# Designing a minibinder for holo-[acyl-carrier-protein] synthase

How can a small protein cover an oily patch while also satisfying the acids, bases and exposed loop backbone around it? That is the problem posed by this site on bacterial holo-[acyl-carrier-protein] synthase.

Target sequence: MHTIAHGIDLTDIPRISQMLQKHGQHFLDRCFTPTEQELASKGMTARRDEFLAGRFAAKEAVLKALGTGISEGINWTDVEVLRIGNGKPKVILHNMAADLAAEQGIQDVLISISHIKSHAMASAIAIGSSAPN

Starting binder, 88 residues: MSEKEEFKRLLERASEIQYAIEDSSDEEEKARLREELRRVLRRALEAAERDEDIRAEIRRRFGKLDPNNLEDLLFKLWIVWYLGIGIR

Structure prediction before any mutation:
Amino acid sequence: MHTIAHGIDLTDIPRISQMLQKHGQHFLDRCFTPTEQELASKGMTARRDEFLAGRFAAKEAVLKALGTGISEGINWTDVEVLRIGNGKPKVILHNMAADLAAEQGIQDVLISISHIKSHAMASAIAIGSSAPN
Amino acid sequence: MSEKEEFKRLLERASEIQYAIEDSSDEEEKARLREELRRVLRRALEAAERDEDIRAEIRRRFGKLDPNNLEDLLFKLWIVWYLGIGIR
């Protein structure tokens, strides 16, 4: 198992708030899965926008690690960021994002999310057993 | 007016047109508004090409944009404005 790739992204939390104010549910549906939206709306935190900004940064970091963006067949919802039992984030790849990861020999994508009042940041490390050339 | 200010102004105008389309029950009016929306979005893309930050963010996030799906195009350009270049 080796580190094959990595990505990092920084998301302005007030800008997430502005997208929500401007576009509402449309923004949520285009960028977040129903499960992610449900997690954001629970009373686990009073900071929905920080949660969403962290997930958005994580999605972007993962796409950078895959060497792709939002393109033919790949959407933000194809990178799903859930929680495992201890509250740590877990990445699930869907559709063409999963296919792209498999083609690169990626077996797992590890993420970490942190934030301050103004920004959320995420890092992604893709690990696997082969490196493409 | 900077290219970024012009880009945002055009997106605001495009949003107003999109709301007018959604409020209309007149199919001829909707058709005229969709053509105006197309023209405004073409101008927004031209402004985007003249600004290296906007151009880079569009290419990084989307590669190529579909110019025929106007609602999708407008949404993606708002993503670029708020989430792509807003950090700078």
């Amino acid at each position: 198992m080796h580190t094959i790739a990595h990505g990092i992204d920084l998301t302005d939390i007030p800008r997430i708030s502005q997208m929500l104010q401007k576009h509402g549910q449309h923004f949520l549906d285009r960028c977040f899965t129903p499960t992610e939206q449900e997690l954001a709306s629970k009373g686990m935190t009073a900071r929905r926008d920080e949660f969403l900004a962290g997930r958005f940064a994580a999605k972007e970091a993962v796409l950078k690690a895959l060497g792709t963006g939002i393109s033919e067949g790949i959407n933000w919802t194809d990178v799903e960021v859930l929680r495992i039992g201890n509250g740590k984030p877990k990445v699930i790849l869907h559709n063409m994002a999963a296919d792209l990861a498999a083609e690169q020999g990626i077996q797992d994508v590890l993420i970490s999310i942190s934030h301050i009042k103004s920004h959320a940041m995420a890092s992604a490390i893709a690990i696997g057993s082969s490196a493409p050339n | 007016m900077s290219e970024k200010e012009e880009f945002k102004r055009l997106l605001e105008r495009a949003s107003e047109i999109q709301y007018a389309i959604e409020d209309s029950s007149d199919e001829e009016e909707k058709a005229r508004l969709r053509e105006e929306l197309r023209r405004v979005l073409r101008r927004a893309l031209e402004a985007a090409e003249r600004d290296e930050d906007i151009r880079a963010e569009i290419r990084r996030r989307f590669g190529k944009l579909d110019p025929n799906n106007l609602e999708d195009l407008l949404f993606k350009l708002w993503i670029v404005w708020y989430l792509g270049i807003g950090i700078r």

All structures and binding outcomes here are computed predictions, not measurements. Each candidate edits the parent sequence, the best design so far, which stays unchanged unless stated. Edited residues belong to the binder, and their contact partners to the target.

## Candidate 1

Problem: Binder Tyr19 grazes target Lys22, while Ile79 rests against Met19, Phe27 and Trp76. Is Y19F/I79R predicted to be a poorer binder than the parent sequence?

Solution: Yes, far poorer, with no reliable placement on the target. Burying arginine's charge among oily side chains is the likelier cause, though neither edit is tested alone.

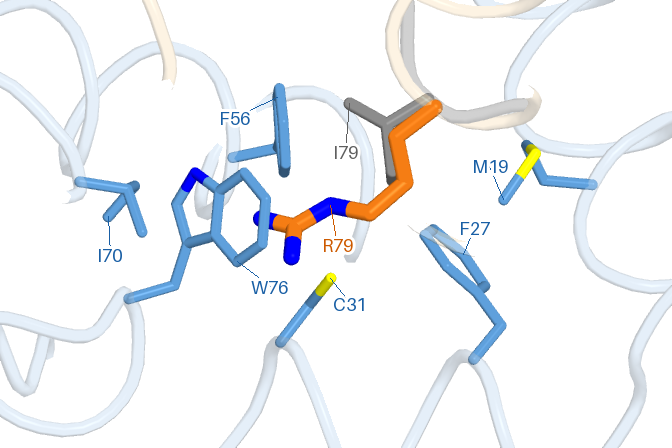
I79R, overlaid on the parent pose, with the old side chain gray, the new one orange and target residues, including Met19, Phe27 and Trp76, blue. The close-ups each come from a single predicted structure, whose polar contacts are dashed; the text goes by what most predictions agree on, which may be fewer bonds.

## Candidate 2

Problem: Binder Arg61 pairs with target Glu60 and bonds backbone to backbone with Ile70. Phe75 covers Met19, His26, Phe27, Arg30 and Cys31, and Trp78 meets Lys22 and His23. Is R61M/F75L/W78R bad news for binding?

Solution: Yes, predicted binding suffers greatly, and no convincing complex forms. Giving up a salt bridge and aromatic packing together may be too costly.

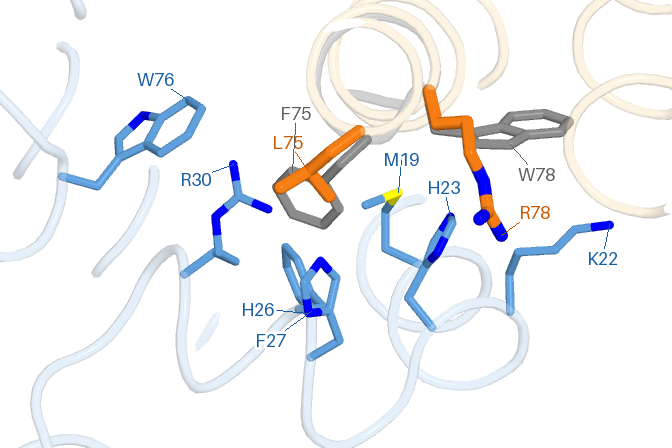
F75L and W78R, overlaid on the parent pose, with target Lys22, His23, Phe27 and Arg30.

## Candidate 3

Problem: Binder loop residues Gly63 and Lys64 have no lasting target contacts. Assume G63M/K64Y is introduced. Is binding predicted to drop?

Solution: No, it is predicted to rise, and this becomes the parent sequence. Met63 lies against target Thr68, Gly69 and Ser71 and shares a backbone hydrogen bond with Ile70, which Tyr64 brushes. Binder Arg60 gains a salt bridge to Asp9. Fuller engagement of the target's loop probably helps.

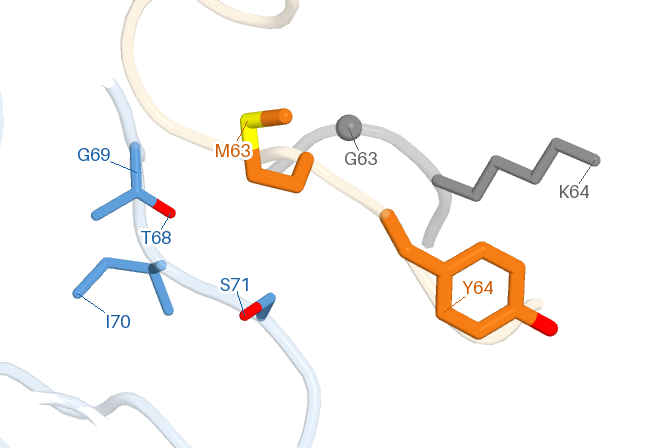
G63M and K64Y with target Thr68, Gly69, Ile70 and Ser71.

## Candidate 4

Problem: Binder Arg61 pairs with target Glu60, Phe75 covers the patch around Phe27, and Leu83 touches Arg15, Ile16, Met19 and Phe56. Is R61E/F75E/L83Y a poorer binder in the prediction?

Solution: Yes, much poorer, leaving no dependable pose. Charge reversal beside target Glu60 plausibly turns attraction into repulsion, though the other edits may contribute.

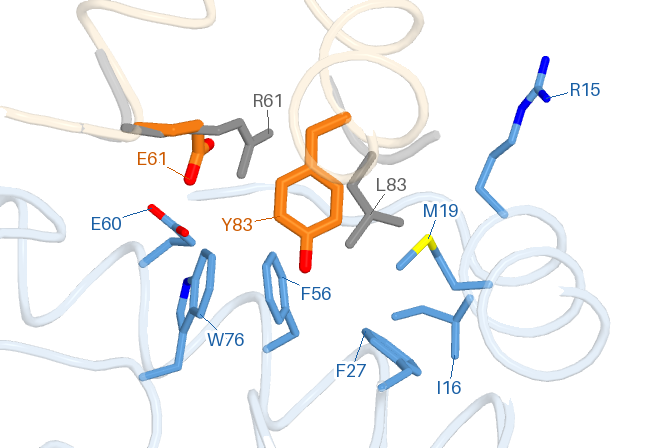
L83Y and R61E, overlaid on the parent pose, with target Ile16, Phe56 and Glu60.

## Candidate 5

Problem: Binder Tyr19 grazes target Lys22, Phe62 leans on Ile70 and Trp76, and Leu83 sits by Ile16 and Phe56. Does Y19E/F62I/L83Y spell trouble?

Solution: Yes, predicted binding suffers badly. Glu19 has no stable partner, and Ile62 keeps target Ile70 but loses Trp76. Tyr83 adds Thr11 and Phe27, so touching more residues need not mean fitting better.

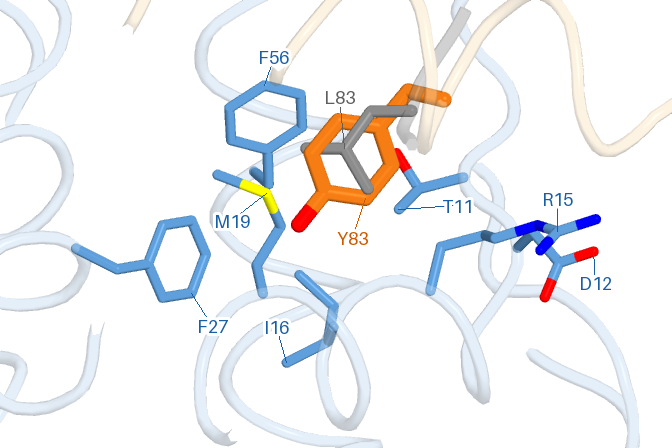
L83Y with target Thr11, Ile16, Phe27 and Phe56.

## Candidate 6

Problem: Binder Arg61 holds target Glu60, Phe62 meets Ile70 and Trp76, and Leu83 adjoins Ile16 and Phe56. With R61I/F62Y/L83Y, is binding predicted to drop?

Solution: Yes, steeply, and the binder cannot be placed with confidence. The salt bridge is no longer possible, and tyrosine may be too bulky for position 83.

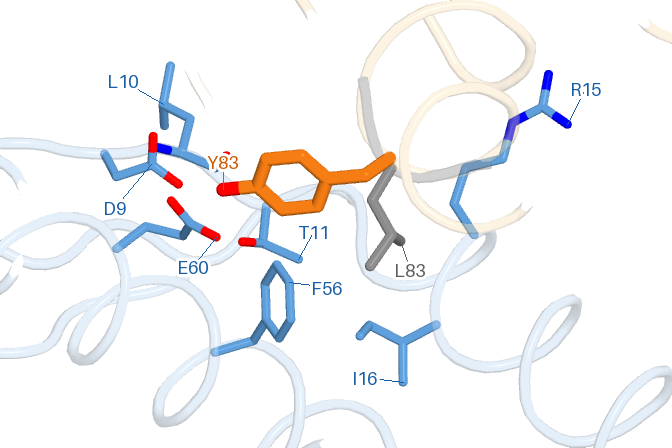
L83Y, overlaid on the parent pose, with target Arg15, Ile16 and Phe56.

## Candidate 7

Problem: Binder Leu45 has no steady partner, Asp72 pairs with target Arg30, and Tyr82 lies over Gln18, Met19 and Lys22. Is L45A/D72G/Y82P expected to bind more poorly?

Solution: Yes, far more poorly, with no trustworthy pose. Glycine and proline both tend to destabilize helices, and here they enter the binder's fourth helix, its main contact surface.

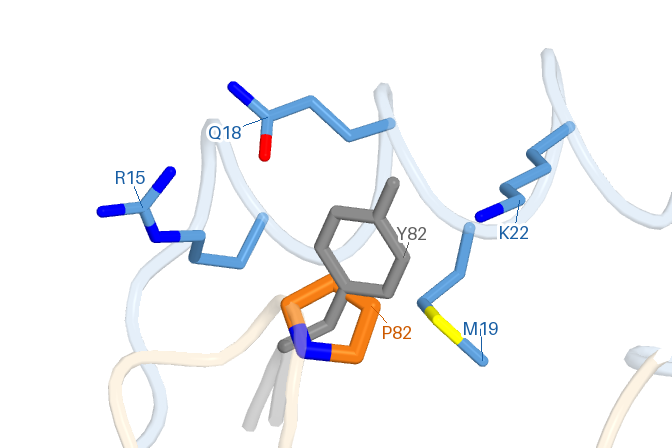
Y82P with target Arg15, Gln18, Met19 and Lys22.

## Candidate 8

Problem: Binder Phe62 contacts target Ile70 and Trp76, and Ile79 contacts Met19, Phe27 and Trp76. Is F62R/I79L bad news for binding?

Solution: No, the prediction is about neutral, and the edits are not kept. Arg62 touches target Thr68 and hydrogen-bonds to the Gly67 backbone, while binder Met63 shifts onto Trp76. Leu79 meets Phe56 and Trp76. The rearranged contacts apparently compensate for those lost.

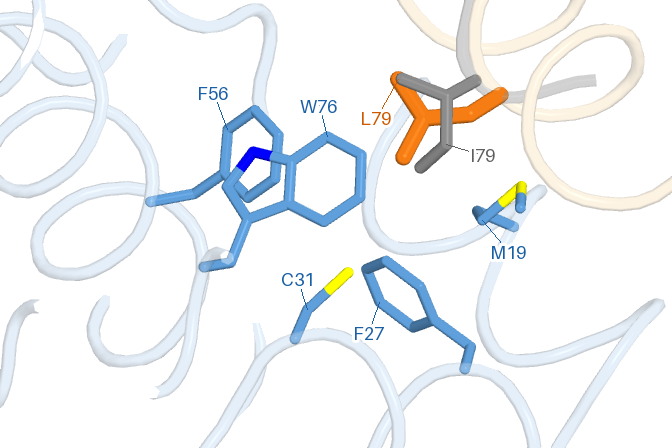
I79L with target Met19, Phe27, Phe56 and Trp76.

## Candidate 9

Problem: Binder Phe62 rests on target Ile70 and Trp76, while binder Lys76 lies near the like-charged Arg30. Assume F62W/K76I is introduced. Is binding predicted to drop?

Solution: Yes, sharply. Binder Ile76 reaches target Trp76, but Trp62 only skims Ser71, and binder Arg61 and Met63 lose their backbone bonds to Ile70. The larger ring may pry the loops apart.

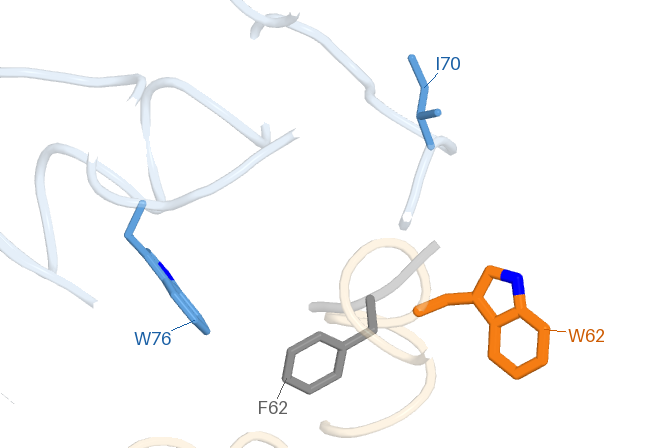
F62W with target Ile70 and Trp76.

## Candidate 10

Problem: Binder Met63 lines the target loop from Thr68 to Ser71, and Phe75 covers the Phe27 patch. Is M63K/F75N a poorer binder in the model?

Solution: Yes, far poorer, and no credible pose emerges. Removing nonpolar packing from both regions at once is a plausible cause.

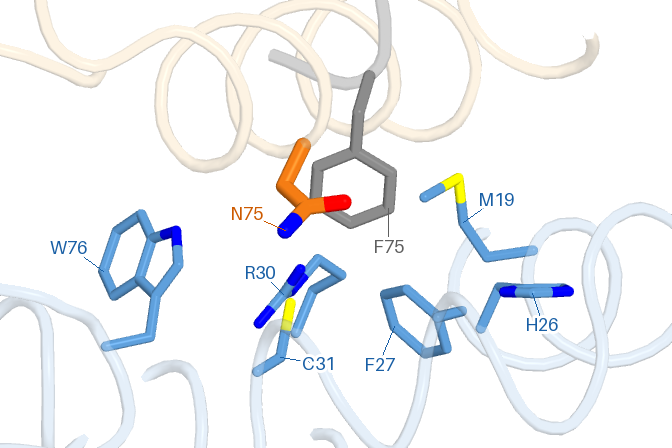
F75N with target Met19, His26, Phe27 and Arg30.

## Candidate 11

Problem: Binder Arg60 pairs with target Asp9 beside Lys64, Leu83 sits against Ile16 and Phe56, and Ile87 has no lasting contact. Does R60Q/L83H/I87K hurt binding?

Solution: Yes, predicted binding suffers heavily. Gln60 merely brushes target Lys64 and Gly69. His83 hydrogen-bonds to Asp9 but leaves Arg15, Ile16 and Met19, while Lys87 pairs with Asp9 near the like-charged Lys64. These polar links seemingly cannot repay the lost packing.

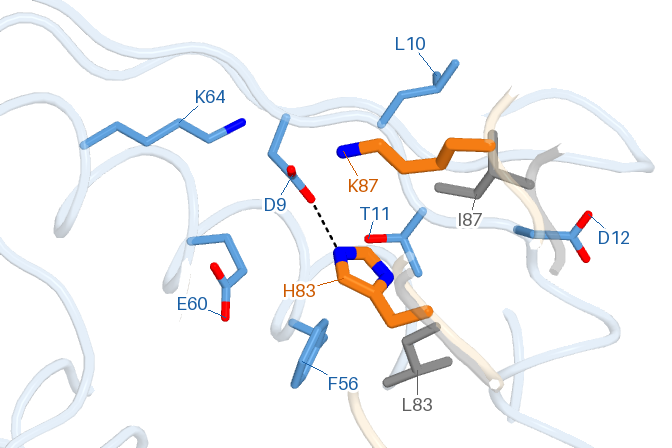
L83H and I87K with target Asp9, Thr11, Phe56 and Lys64.

## Candidate 12

Problem: Binder Arg61 and Asp72 pair with target Glu60 and Arg30 respectively, and Leu83 adjoins Ile16 and Phe56. Given R61A/D72S/L83I, is binding predicted to fall?

Solution: Yes, a long way, with no reliable complex. Losing those salt bridges probably matters, though isoleucine's different branching may also fit poorly.

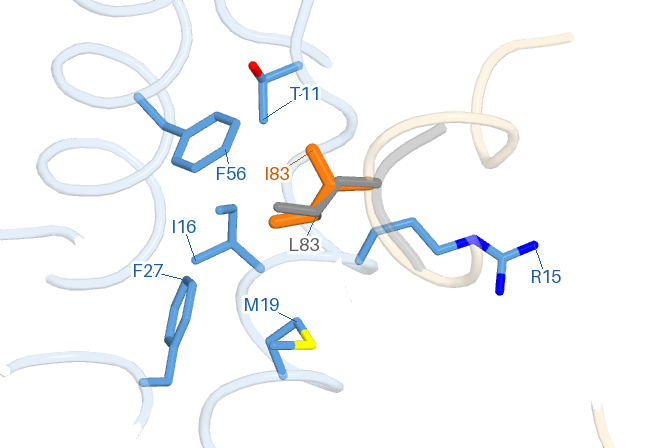
L83I with target Arg15, Ile16, Met19 and Phe56.

## Candidate 13

Problem: Binder Phe62 leans on target Ile70 and Trp76, while Ile85 and Arg88 lack steady partners. Is F62Q/I85D/R88M predicted to be a poorer binder?

Solution: No, a far better one, and it becomes the parent sequence. Gln62 touches target Thr68 and bonds backbone to backbone with Ser71. Binder Met63 moves onto Trp76, and Tyr64 takes over its backbone bond to Ile70. Met88 rests on target Arg15, while Asp85 stays unengaged. Better loop pairing and less positive charge near Arg15 may both help, but no edit is isolated.

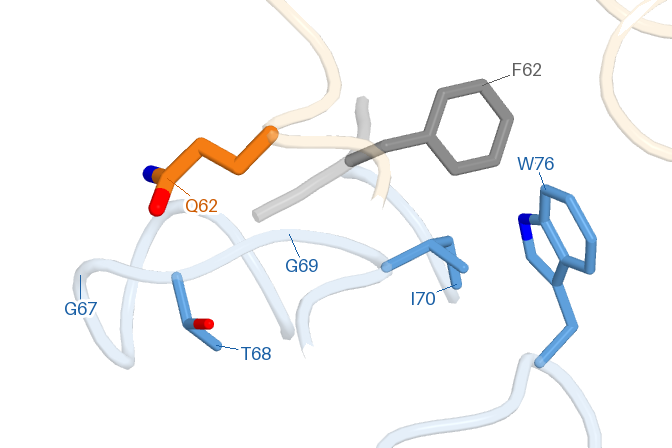
F62Q with target Thr68, Gly69, Ile70 and Trp76.

## Candidate 14

Problem: Binder Arg61 pairs with target Glu60, and Lys76 grazes Ile70 and Trp76. Tyr82 covers Gln18, Met19 and Lys22, its backbone bonding to Arg15. Is R61H/K76S/Y82Q bad news?

Solution: Yes, predicted binding suffers greatly. His61, Ser76 and Gln82 hydrogen-bond to target Ile70, Arg30 and Gln18 respectively. However, binder Arg60 swaps Asp9 for Glu60, and Gln62 loses Thr68 and Ser71. A loosened hold on the loop may outweigh the new bonds.

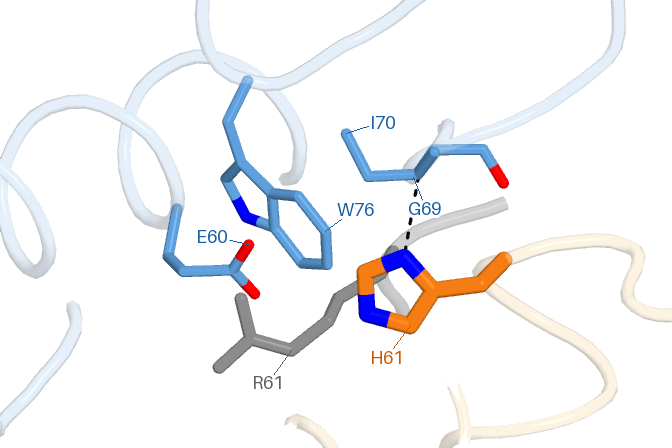
R61H, with the parent overlaid on the new pose, beside target Glu60, Gly69, Ile70 and Trp76.

## Candidate 15

Problem: Binder Asp72 pairs with target Arg30, and Met88 rests on Arg15. Assume D72G/M88R is introduced. Is binding predicted to drop?

Solution: Yes, markedly. Gly72 holds nothing, and Arg88 hydrogen-bonds to target Gln18 but brings its positive charge close to Arg15. Lost attraction and added repulsion probably combine.

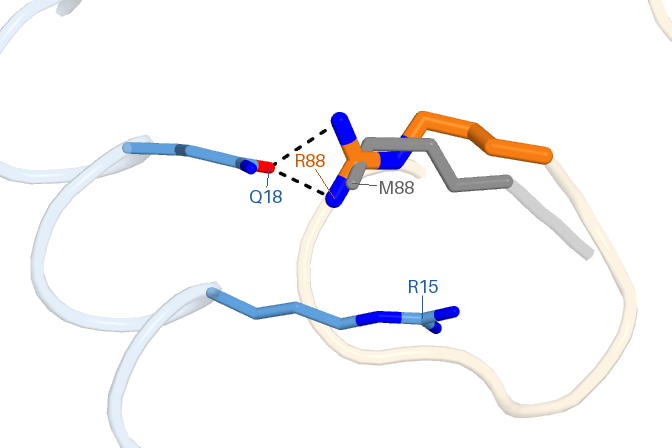
M88R with target Arg15 and Gln18.

## Candidate 16

Problem: Binder Phe75 spans target Met19, His26, Phe27, Arg30, Cys31 and Trp76, and Tyr82 covers Gln18, Met19 and Lys22. Is F75L/Y82Q expected to be a poorer binder?

Solution: Yes, poorer. Leu75 gains target His23 but loses Met19, Cys31 and Trp76, while Gln82 bonds to Gln18 and loses Lys22. The smaller side chains seem to cover the patch less fully.

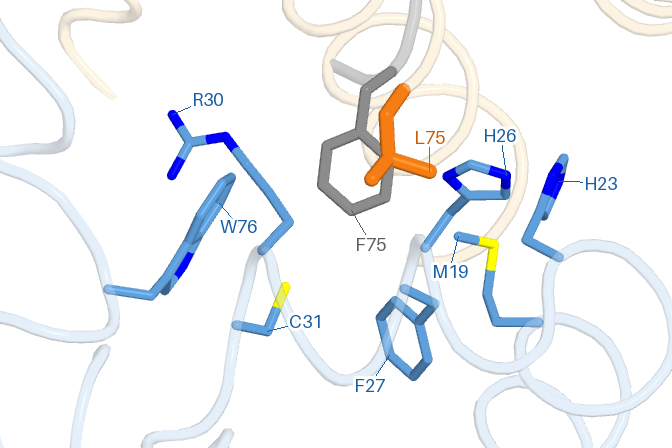
F75L with target Met19, His23, Phe27 and Arg30.

## Candidate 17

Problem: Binder Glu71 hydrogen-bonds to target His26 and pairs with Arg30, while Ile79 nestles among Met19, Phe27, Phe56 and Trp76. Does E71L/I79Q spell trouble?

Solution: Yes, predicted binding suffers severely. Both new side chains make only glancing contact, and binder Met63 and Phe75 lose target Trp76. An amide probably suits this oily hollow poorly, and leucine cannot replace glutamate's polar bonds.

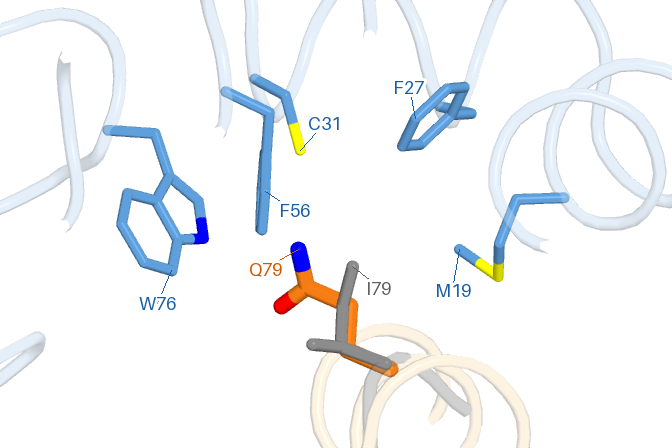
I79Q with target Met19, Phe27, Phe56 and Trp76.

## Candidate 18

Problem: Binder Phe75 covers the patch around target Phe27 and Arg30, and Tyr82 lies over Gln18, Met19 and Lys22. With F75D/Y82F, is binding predicted to drop?

Solution: No, it is predicted to stay about level, and the parent sequence stands. Asp75 forms a salt bridge with target Arg30, which binder Glu71 gives up. Phe82 keeps tyrosine's contacts and adds His23, while binder Gln18 and Glu22 hydrogen-bond to target His26. These gains may offset the lost ring.

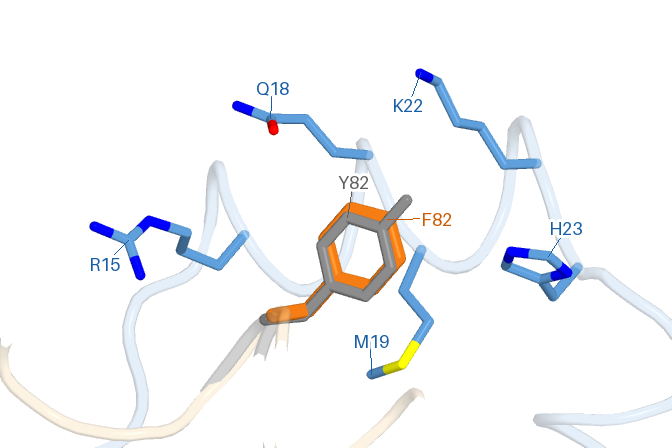
Y82F with target Gln18, Met19, Lys22 and His23.

## Candidate 19

Problem: Binder Arg60 pairs with target Asp9, Ile79 fills the hollow by Phe27 and Phe56, and Tyr82 covers Gln18, Met19 and Lys22. Is R60I/I79P/Y82I predicted to bind more poorly?

Solution: Yes, far more poorly, with no dependable pose. Proline likely distorts the contact helix, compounding the loss of a salt bridge and a ring.

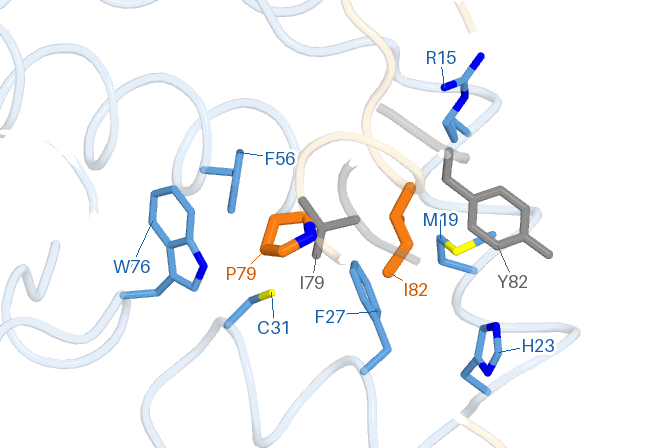
Y82I and I79P with target Met19, Phe27, Phe56 and Trp76.

## What this target wants

The best design is candidate 13, which carries G63M/K64Y plus F62Q/I85D/R88M and is predicted to bind far better than the start.

Final sequence: MSEKEEFKRLLERASEIQYAIEDSSDEEEKARLREELRRVLRRALEAAERDEDIRAEIRRRQMYLDPNNLEDLLFKLWIVWYLGDGIM

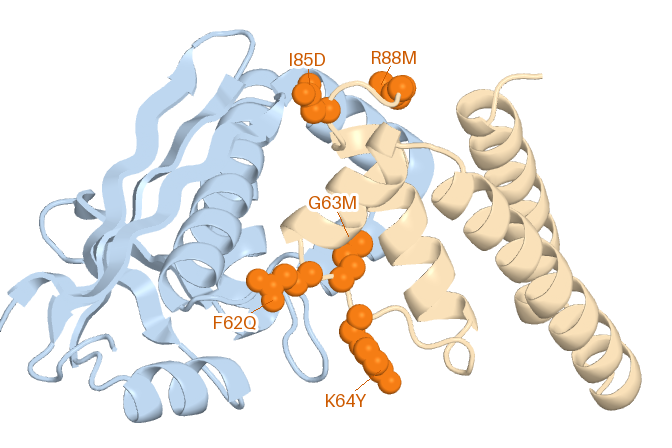
The final complex, with the target pale blue, the binder pale orange and side chains that differ from the start as orange spheres.

Since edits always come in groups, preferences at single positions are inferences. The predictions favor an intact helix laying nonpolar side chains over target Met19, Phe27, Phe56 and Trp76. On the binder, that means isoleucine or leucine at 79, leucine at 83, and tyrosine or phenylalanine at 82. Position 75 suits phenylalanine, although an aspartate paired with target Arg30 is tolerated alongside Y82F.

They also favor binder Gln62, Met63 and Tyr64, which bond to the backbone of target Ile70 and Ser71 while methionine covers Trp76. Around the rim, charges are best matched: binder Arg60 with target Asp9, Arg61 with Glu60, and Glu71 and Asp72 with Arg30, leaving neutral Met88 against Arg15.

The predictions disfavor designs with proline or glycine in the contact helix, polar residues at binder position 79, tyrosine or histidine at 83, tryptophan at 62, or arginine at 88. Extra contacts appear to count for little when they cost the central packing or the backbone pairing with the target's loop.